The target is an HNH nuclease domain-containing protein from Dictyostelium, possibly a single domain of it.

Target sequence: MLKNNYNNKKEQRQKQQQRPRDLKIYINPSGYRKYYDENSKSWKFTHRTVGQRKVGRELYANEVVHHINKDTSDNRYSNLVVLKKNIHEQVHKSSYNESNCCFRCGRGSHWSSSCYASNDIDGNEL

Starting antibody Fv, with heavy chain (HC) and light chain (LC) each numbered sequentially: VH: EVQLVESGGGLIQPGGSLRLSCAASGLTLSNNIMHWVRQAPGKGLEWVSVLFQLGTTYYADSVKGRFTISRNNSKNTLYLQMNSLRAEDTAIYYCARDNNFYFDSWGQGTLVTVSS VL: DIQMTQSPSSVSASVGDRVTITCRASQGIYNELAWYQQKPGKAPQLLIYAASNLQSGVPPRFSGSGSGTDFTLTITSLQPEDFASYYCQQNYDGDPLTFGGGTKVEIK

Computed backbone of the complex, before any changes:
Amino acid sequence: MLKNNYNNKKEQRQKQQQRPRDLKIYINPSGYRKYYDENSKSWKFTHRTVGQRKVGRELYANEVVHHINKDTSDNRYSNLVVLKKNIHEQVHKSSYNESNCCFRCGRGSHWSSSCYASNDIDGNEL
Amino acid sequence: EVQLVESGGGLIQPGGSLRLSCAASGLTLSNNIMHWVRQAPGKGLEWVSVLFQLGTTYYADSVKGRFTISRNNSKNTLYLQMNSLRAEDTAIYYCARDNNFYFDSWGQGTLVTVSS
Amino acid sequence: DIQMTQSPSSVSASVGDRVTITCRASQGIYNELAWYQQKPGKAPQLLIYAASNLQSGVPPRFSGSGSGTDFTLTITSLQPEDFASYYCQQNYDGDPLTFGGGTKVEIK
């Protein structure tokens, strides 16, 4: 991103804030909801943006955001969890939820809130 | 053009029941997230309930256990079943479409009056 | 729950006046705030989303600003059709969605 001096940045922000835009709904073929981000001028997945807020950082390439109740329209904080891709695959294959497998390590012996494992079920360091 | 039209309001005694309807056109309810929002006479807006696409529902604490949100996809109609009504449930009830938690389409509302 | 404190509860103003309405969240909500306009006897209508983005068809005399906890709706030259009630609404976590108490803008 190009650096702007203070006056250019302020002017760009004011222009963006004052331009009218339609609030549009977009749902991708897999049922995930998107929104238009005025700052980046791009469409973003709502659930990934919420996941990033929950963890306080951008998501890593091996991270996905899982809908706990599997309703992809339900993007409330309490229904989303950031998972590593291999754990997400385990959750989908087994019809497991957190009561049946740990969302941190993938094992069925405990809840993620009680997880003290050093490695996930596939042997990857946590 | 999205249109939402509520009906089924009226005068009812405390403890009674009513079912509100919201007929939708210009959108398909099964592809949308729908809410009920109410407004007591002369007061502000209060969220009541949400129905997500796969049927997940949530309710404000003030109505939990008494109200049920549902839809009939073939009629493209949203419902609010209200049981055990109380005086504090007196309000105009709006149905609204959720776009990323912004309500971008509203019906004109239907008045429910709960009075002895 | 995220409480939204809106002020003033009412304001009397003349056509052409600048009107400022504030909304304060009980915790940080980034820019996840909407403003609605409700004319007497009508349903609310979305005015501003994401704190500062005008919905299509909204006149440019309306503007929204703020982030974090403090938000402002400004009408720079009040017109007769702007006499209405205004509500803010947070959409930060969706659990639950909450509204400010409203501000009634009345003709002086």

All structures and effects below come from structure prediction rather than measurement, and real binding may differ.

## Round 1: HC Phe101

The predicted effect of HC F101K, in CDR-H3, is strongly negative. Phe101 rests against target Asn75 and Arg76, whereas the lysine variant cannot be placed reliably. Trading an aromatic face for a positive charge beside an arginine probably costs packing and adds repulsion.

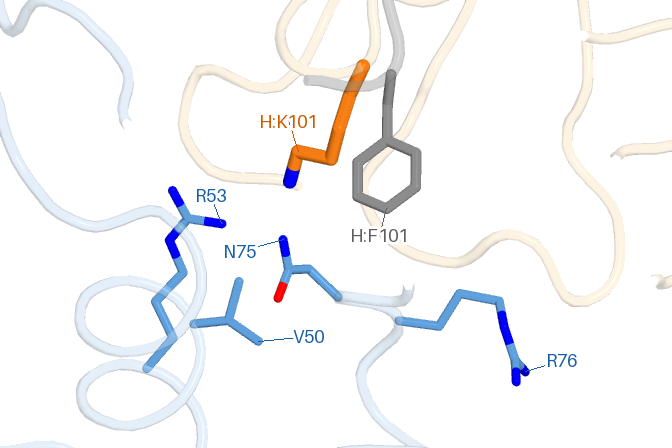
HC F101K overlaid on the earlier pose near target Asn75 and Arg76, with the old side chain gray, the new one orange and target residues blue. The close-ups each come from a single predicted structure, whose polar contacts are dashed; the text counts only contacts that most of the models share.

## Round 2: HC Tyr58

HC Y58E, in CDR-H2, ranks lower than the starting design. Tyr58 hydrogen-bonds to target Asp74 and Arg76 and lies against the latter. With glutamate the binding mode is uncertain. Its charge could complement Arg76, but it may reach too close to Asp74.

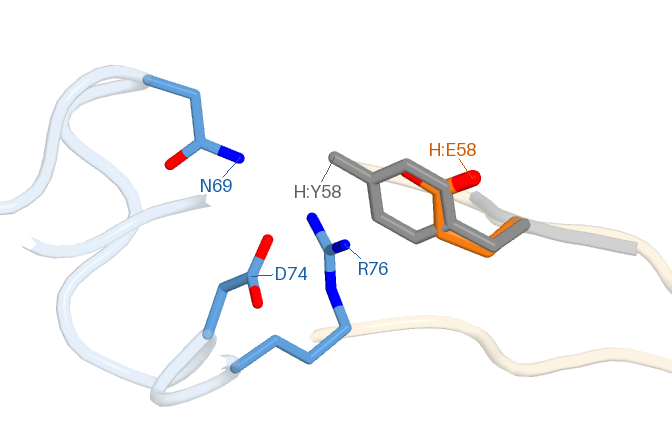
HC Y58E overlaid on the earlier pose, with target Asn69, Asp74 and Arg76.

## Round 3: HC Leu54

The calculation strongly disfavors HC L54D. This CDR-H2 leucine touches target Asp71 and hydrogen-bonds to it through the main chain. No dependable pose emerges with aspartate, plausibly because two carboxylates would be brought together.

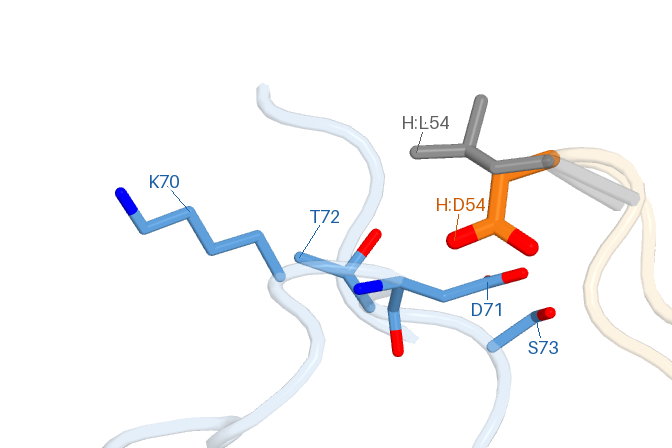
HC L54D overlaid on the earlier pose, with target Lys70 to Ser73.

## Round 4: HC Phe52

HC F52W is predicted to be harmful. Phe52, in CDR-H2, nestles against target loop residues Ser73, Asp74 and Arg76. Tryptophan leaves the complex poorly defined, suggesting that the larger ring does not fit.

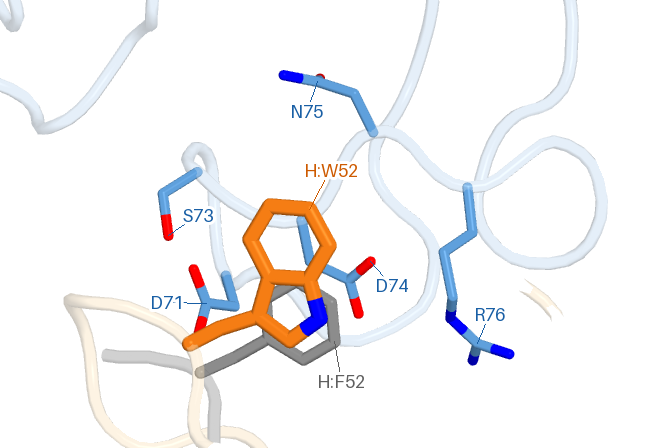
HC F52W with target Asp71 and Ser73 to Arg76.

## Round 5: HC Asn100

With HC N100K, in CDR-H3, the design ranks far lower. Asn100 hydrogen-bonds to Thr46 in a target helix, and the variant has no reliable pose. A long, charged side chain may be unable to replace this short polar contact.

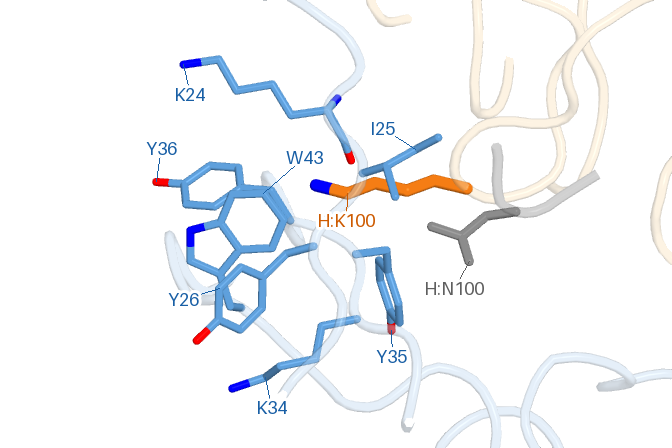
HC N100K overlaid on the earlier pose, with target residues including Ile25 and Tyr35.

## Round 6: HC Asn32

HC N32W, in CDR-H1, has a strongly negative predicted effect. Asn32 only grazes target Ile25. Tryptophan might seem able to extend that contact, but the variant's placement is uncertain, perhaps because the ring crowds the interface or distorts its own loop.

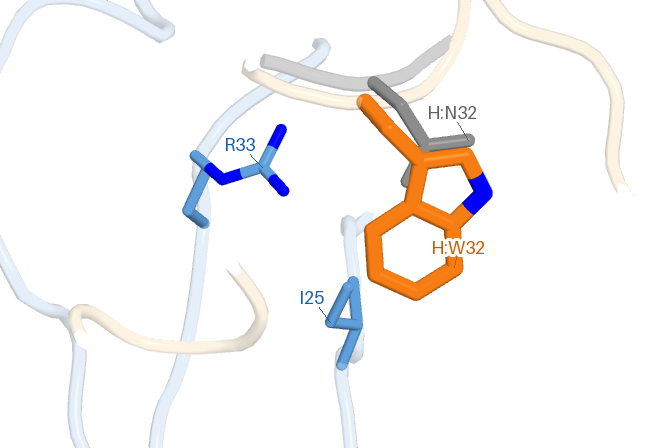
HC N32W overlaid on the earlier pose, with target Ile25 and Arg33.

## Round 7: HC Ile33

HC I33F is strongly disfavored by the calculation. Ile33, in CDR-H1, sits against target Arg33 and Ser73. The phenylalanine variant yields no trustworthy pose, and its ring is probably too bulky for this space.

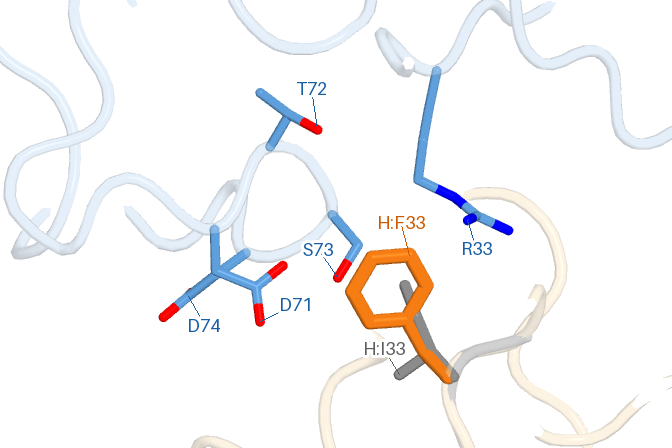
HC I33F overlaid on the earlier pose, with target Arg33 and Asp71 to Asp74.

## Round 8: HC Ile33

HC I33T ranks lower, though less severely than phenylalanine. Threonine keeps the branching of isoleucine but is smaller and polar, and the pose is again uncertain. Packing against target Arg33 and Ser73 seems to need a medium-sized hydrophobic side chain.

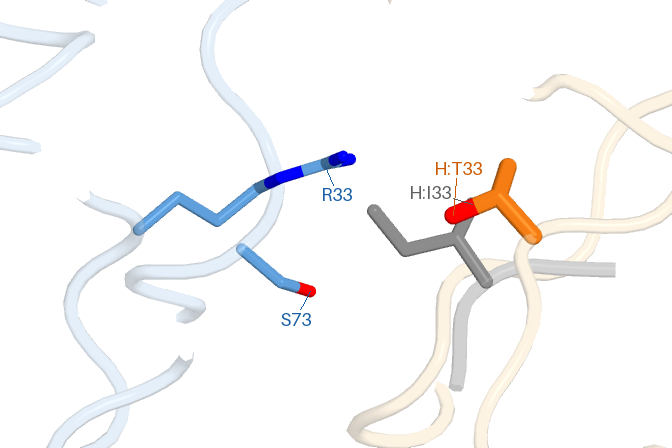
HC I33T with target Arg33 and Ser73.

## Round 9: LC Gly94

LC G94M, in CDR-L3, is predicted to be harmless but brings no gain. Methionine packs against target Arg76, which glycine only brushes. However, neighboring LC Asp93 loses its packing and main-chain hydrogen bond with target Tyr77, so the changes may cancel. The starting design remains the running best.

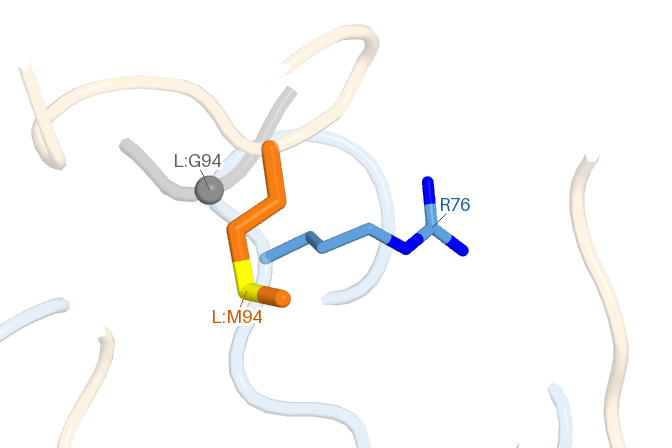
LC G94M with target Arg76.

## Round 10: HC Leu54

The predicted effect of HC L54R is positive, and the variant becomes the running best. Arginine preserves both contacts with target Asp71 and adds a hydrogen bond to the backbone of target Lys70. Given the result with aspartate, a positive charge seems to suit this spot near Asp71, although no salt bridge is modelled.

Other contacts also move. Target Asp22 gains LC Tyr49 and Gln55 as partners while losing packing with LC Ser56, and LC Asp93 loses its main-chain bond to target Tyr77. The benefit may therefore not be wholly local.

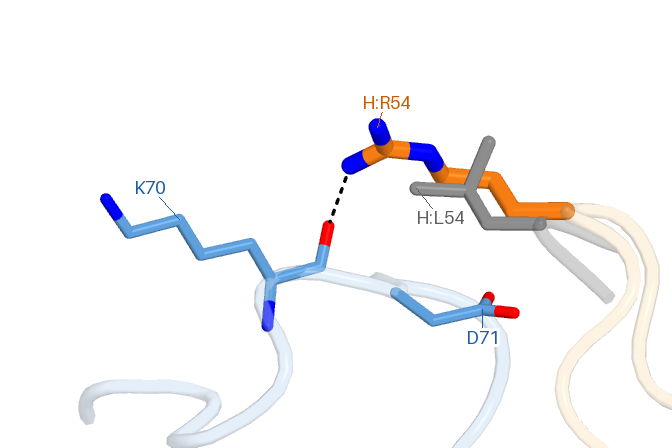
HC L54R with target Lys70 and Asp71.

## Round 11: LC Gln55

LC Q55V, in CDR-L2, ranks far below the running best. Gln55 lies against target Asp22 and hydrogen-bonds to it, whereas valine scarcely reaches Arg21 or Asp22. LC Tyr49 also loses its bond to the target Arg21 backbone. This loop appears to need the reach and polarity of glutamine.

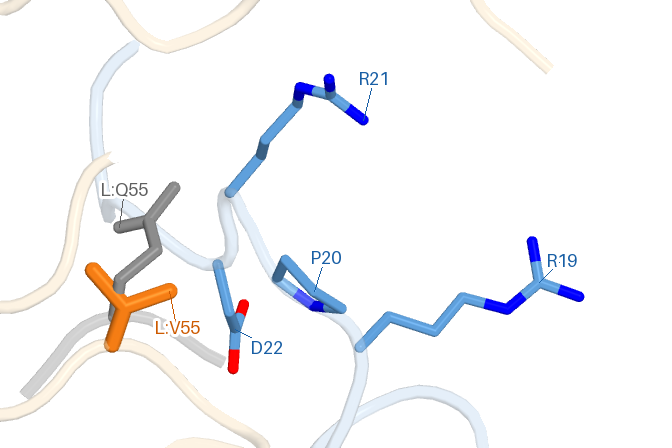
LC Q55V with the previous binder overlaid on the new pose, showing target Arg19 to Asp22.

## Round 12: LC Asp95

LC D95L, in CDR-L3, is predicted to be very harmful. The salt bridge to target Arg76 gives way to packing alone, and the antibody shifts. Although some new hydrogen bonds form, HC Phe52, Arg54 and Tyr58 lose contacts with target Arg76, Lys70 and Asp74, respectively. The charge pair probably anchors the wider interface.

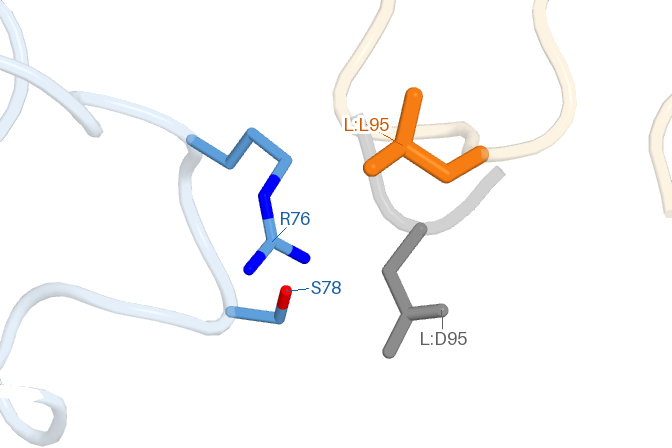
LC D95L with target Arg76 and Ser78.

## Round 13: HC Tyr58

The calculation favors HC Y58D, which joins HC L54R in the running best. Tyrosine's hydrogen bonds to target Asn69, Asp74 and Arg76, along with its packing against Arg76, are exchanged for a salt bridge to that arginine.

Charge alone cannot explain the gain, since glutamate is disfavored here. The shorter aspartate may meet Arg76 while avoiding Asp74. However, glutamate was tested without HC L54R, so the background could also matter.

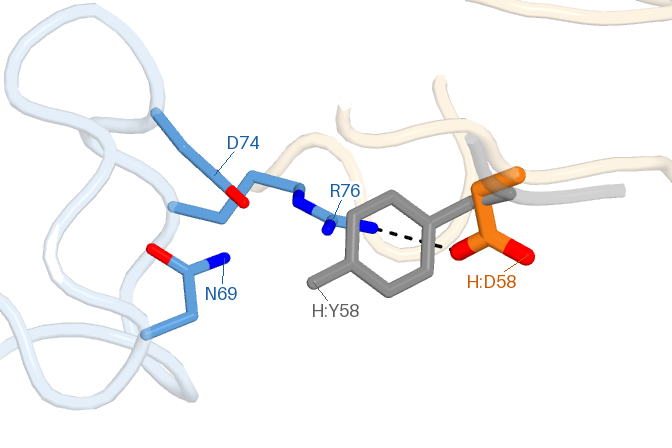
HC Y58D with target Asn69, Asp74 and Arg76.

## Round 14: LC Tyr30

LC Y30W, in CDR-L1, leaves the ranking essentially unchanged and is not carried forward. Both rings lie against Arg53 in a target helix, suggesting that either aromatic face serves.

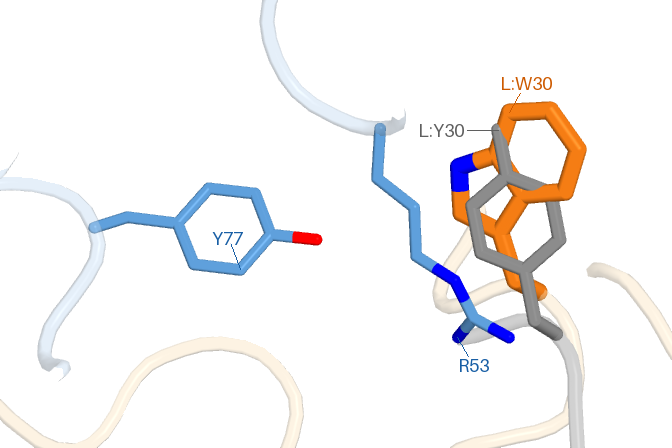
LC Y30W with target Arg53 and Tyr77.

## Round 15: HC Asn100

HC N100Y has a negative predicted effect. In the running best, Asn100 touches target Leu23 and Thr46 and hydrogen-bonds to Thr46. Tyrosine packs against Tyr35 and Thr46 but lacks that bond. LC Tyr49 also loses packing with target Arg21, and LC Ser56 its bond to Asp22. As with lysine, a larger side chain seems a poor substitute for the compact amide.

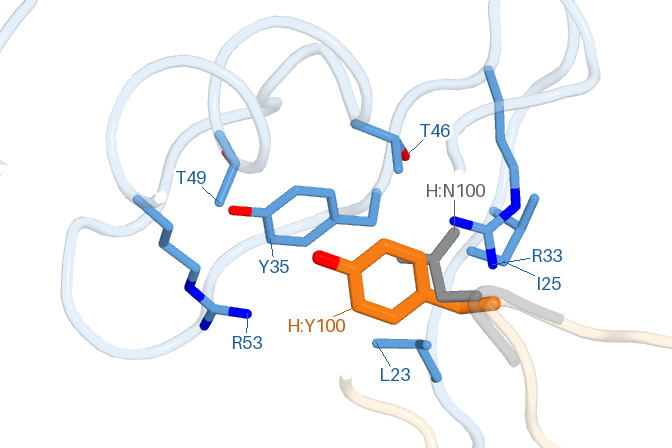
HC N100Y with target residues including Leu23, Tyr35 and Thr46.

## Round 16: LC Leu54

LC L54M, in CDR-L2, is predicted to be helpful and is retained. Methionine keeps the main-chain hydrogen bond with target Arg21 but loses leucine's packing against Pro20. On the other chain, HC Thr56 regains a hydrogen bond to target Asn69. These contacts do not clearly explain the improvement.

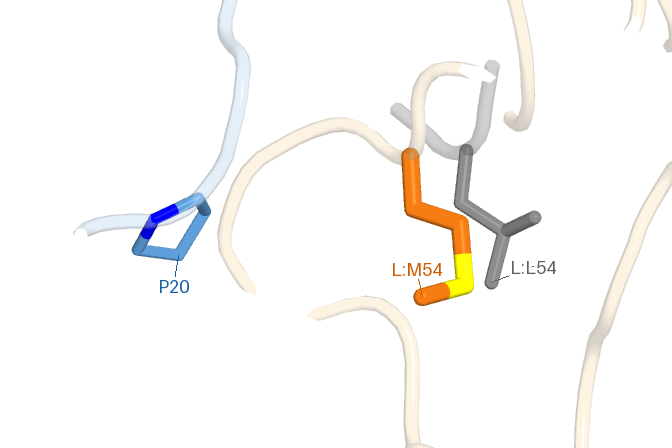
LC L54M with target Pro20.

## Final design and target preferences

The overall best design combines HC L54R, HC Y58D and LC L54M. It ranks far higher than the start, with moderate confidence in the predicted interface.

Final sequence: VH: EVQLVESGGGLIQPGGSLRLSCAASGLTLSNNIMHWVRQAPGKGLEWVSVLFQRGTTDYADSVKGRFTISRNNSKNTLYLQMNSLRAEDTAIYYCARDNNFYFDSWGQGTLVTVSS VL: DIQMTQSPSSVSASVGDRVTITCRASQGIYNELAWYQQKPGKAPQLLIYAASNMQSGVPPRFSGSGSGTDFTLTITSLQPEDFASYYCQQNYDGDPLTFGGGTKVEIK

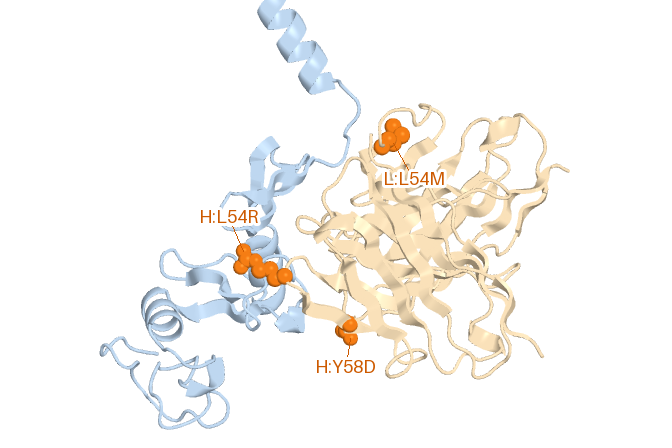
The final complex, with the target pale blue, the binder pale orange and side chains that differ from the start as orange spheres.

The predictions favor surrounding target Arg76 with aspartates at HC 58 and LC 95 and phenylalanines at HC 52 and HC 101. Near target Asp71, they favor arginine at HC 54, although its bond to Lys70 is absent from the final model. Isoleucine at HC 33 suits target Arg33 and Ser73, and asparagine at HC 100 suits Thr46.

Along target Arg21 to Leu23, the preferred design uses polar contacts from LC Tyr49, Gln55 and Ser56, plus a main-chain bond from methionine at LC 54. Target Arg53 accepts tyrosine or tryptophan at LC 30, alongside a salt bridge from LC Glu32.

The calculations argue against extra bulk at HC 32, 33, 52 and 100, threonine at HC 33, lysine at HC 101 and aspartate at HC 54. They also disfavor hydrophobic replacements for LC Gln55 and Asp95, and, at least in the starting background, glutamate at HC 58.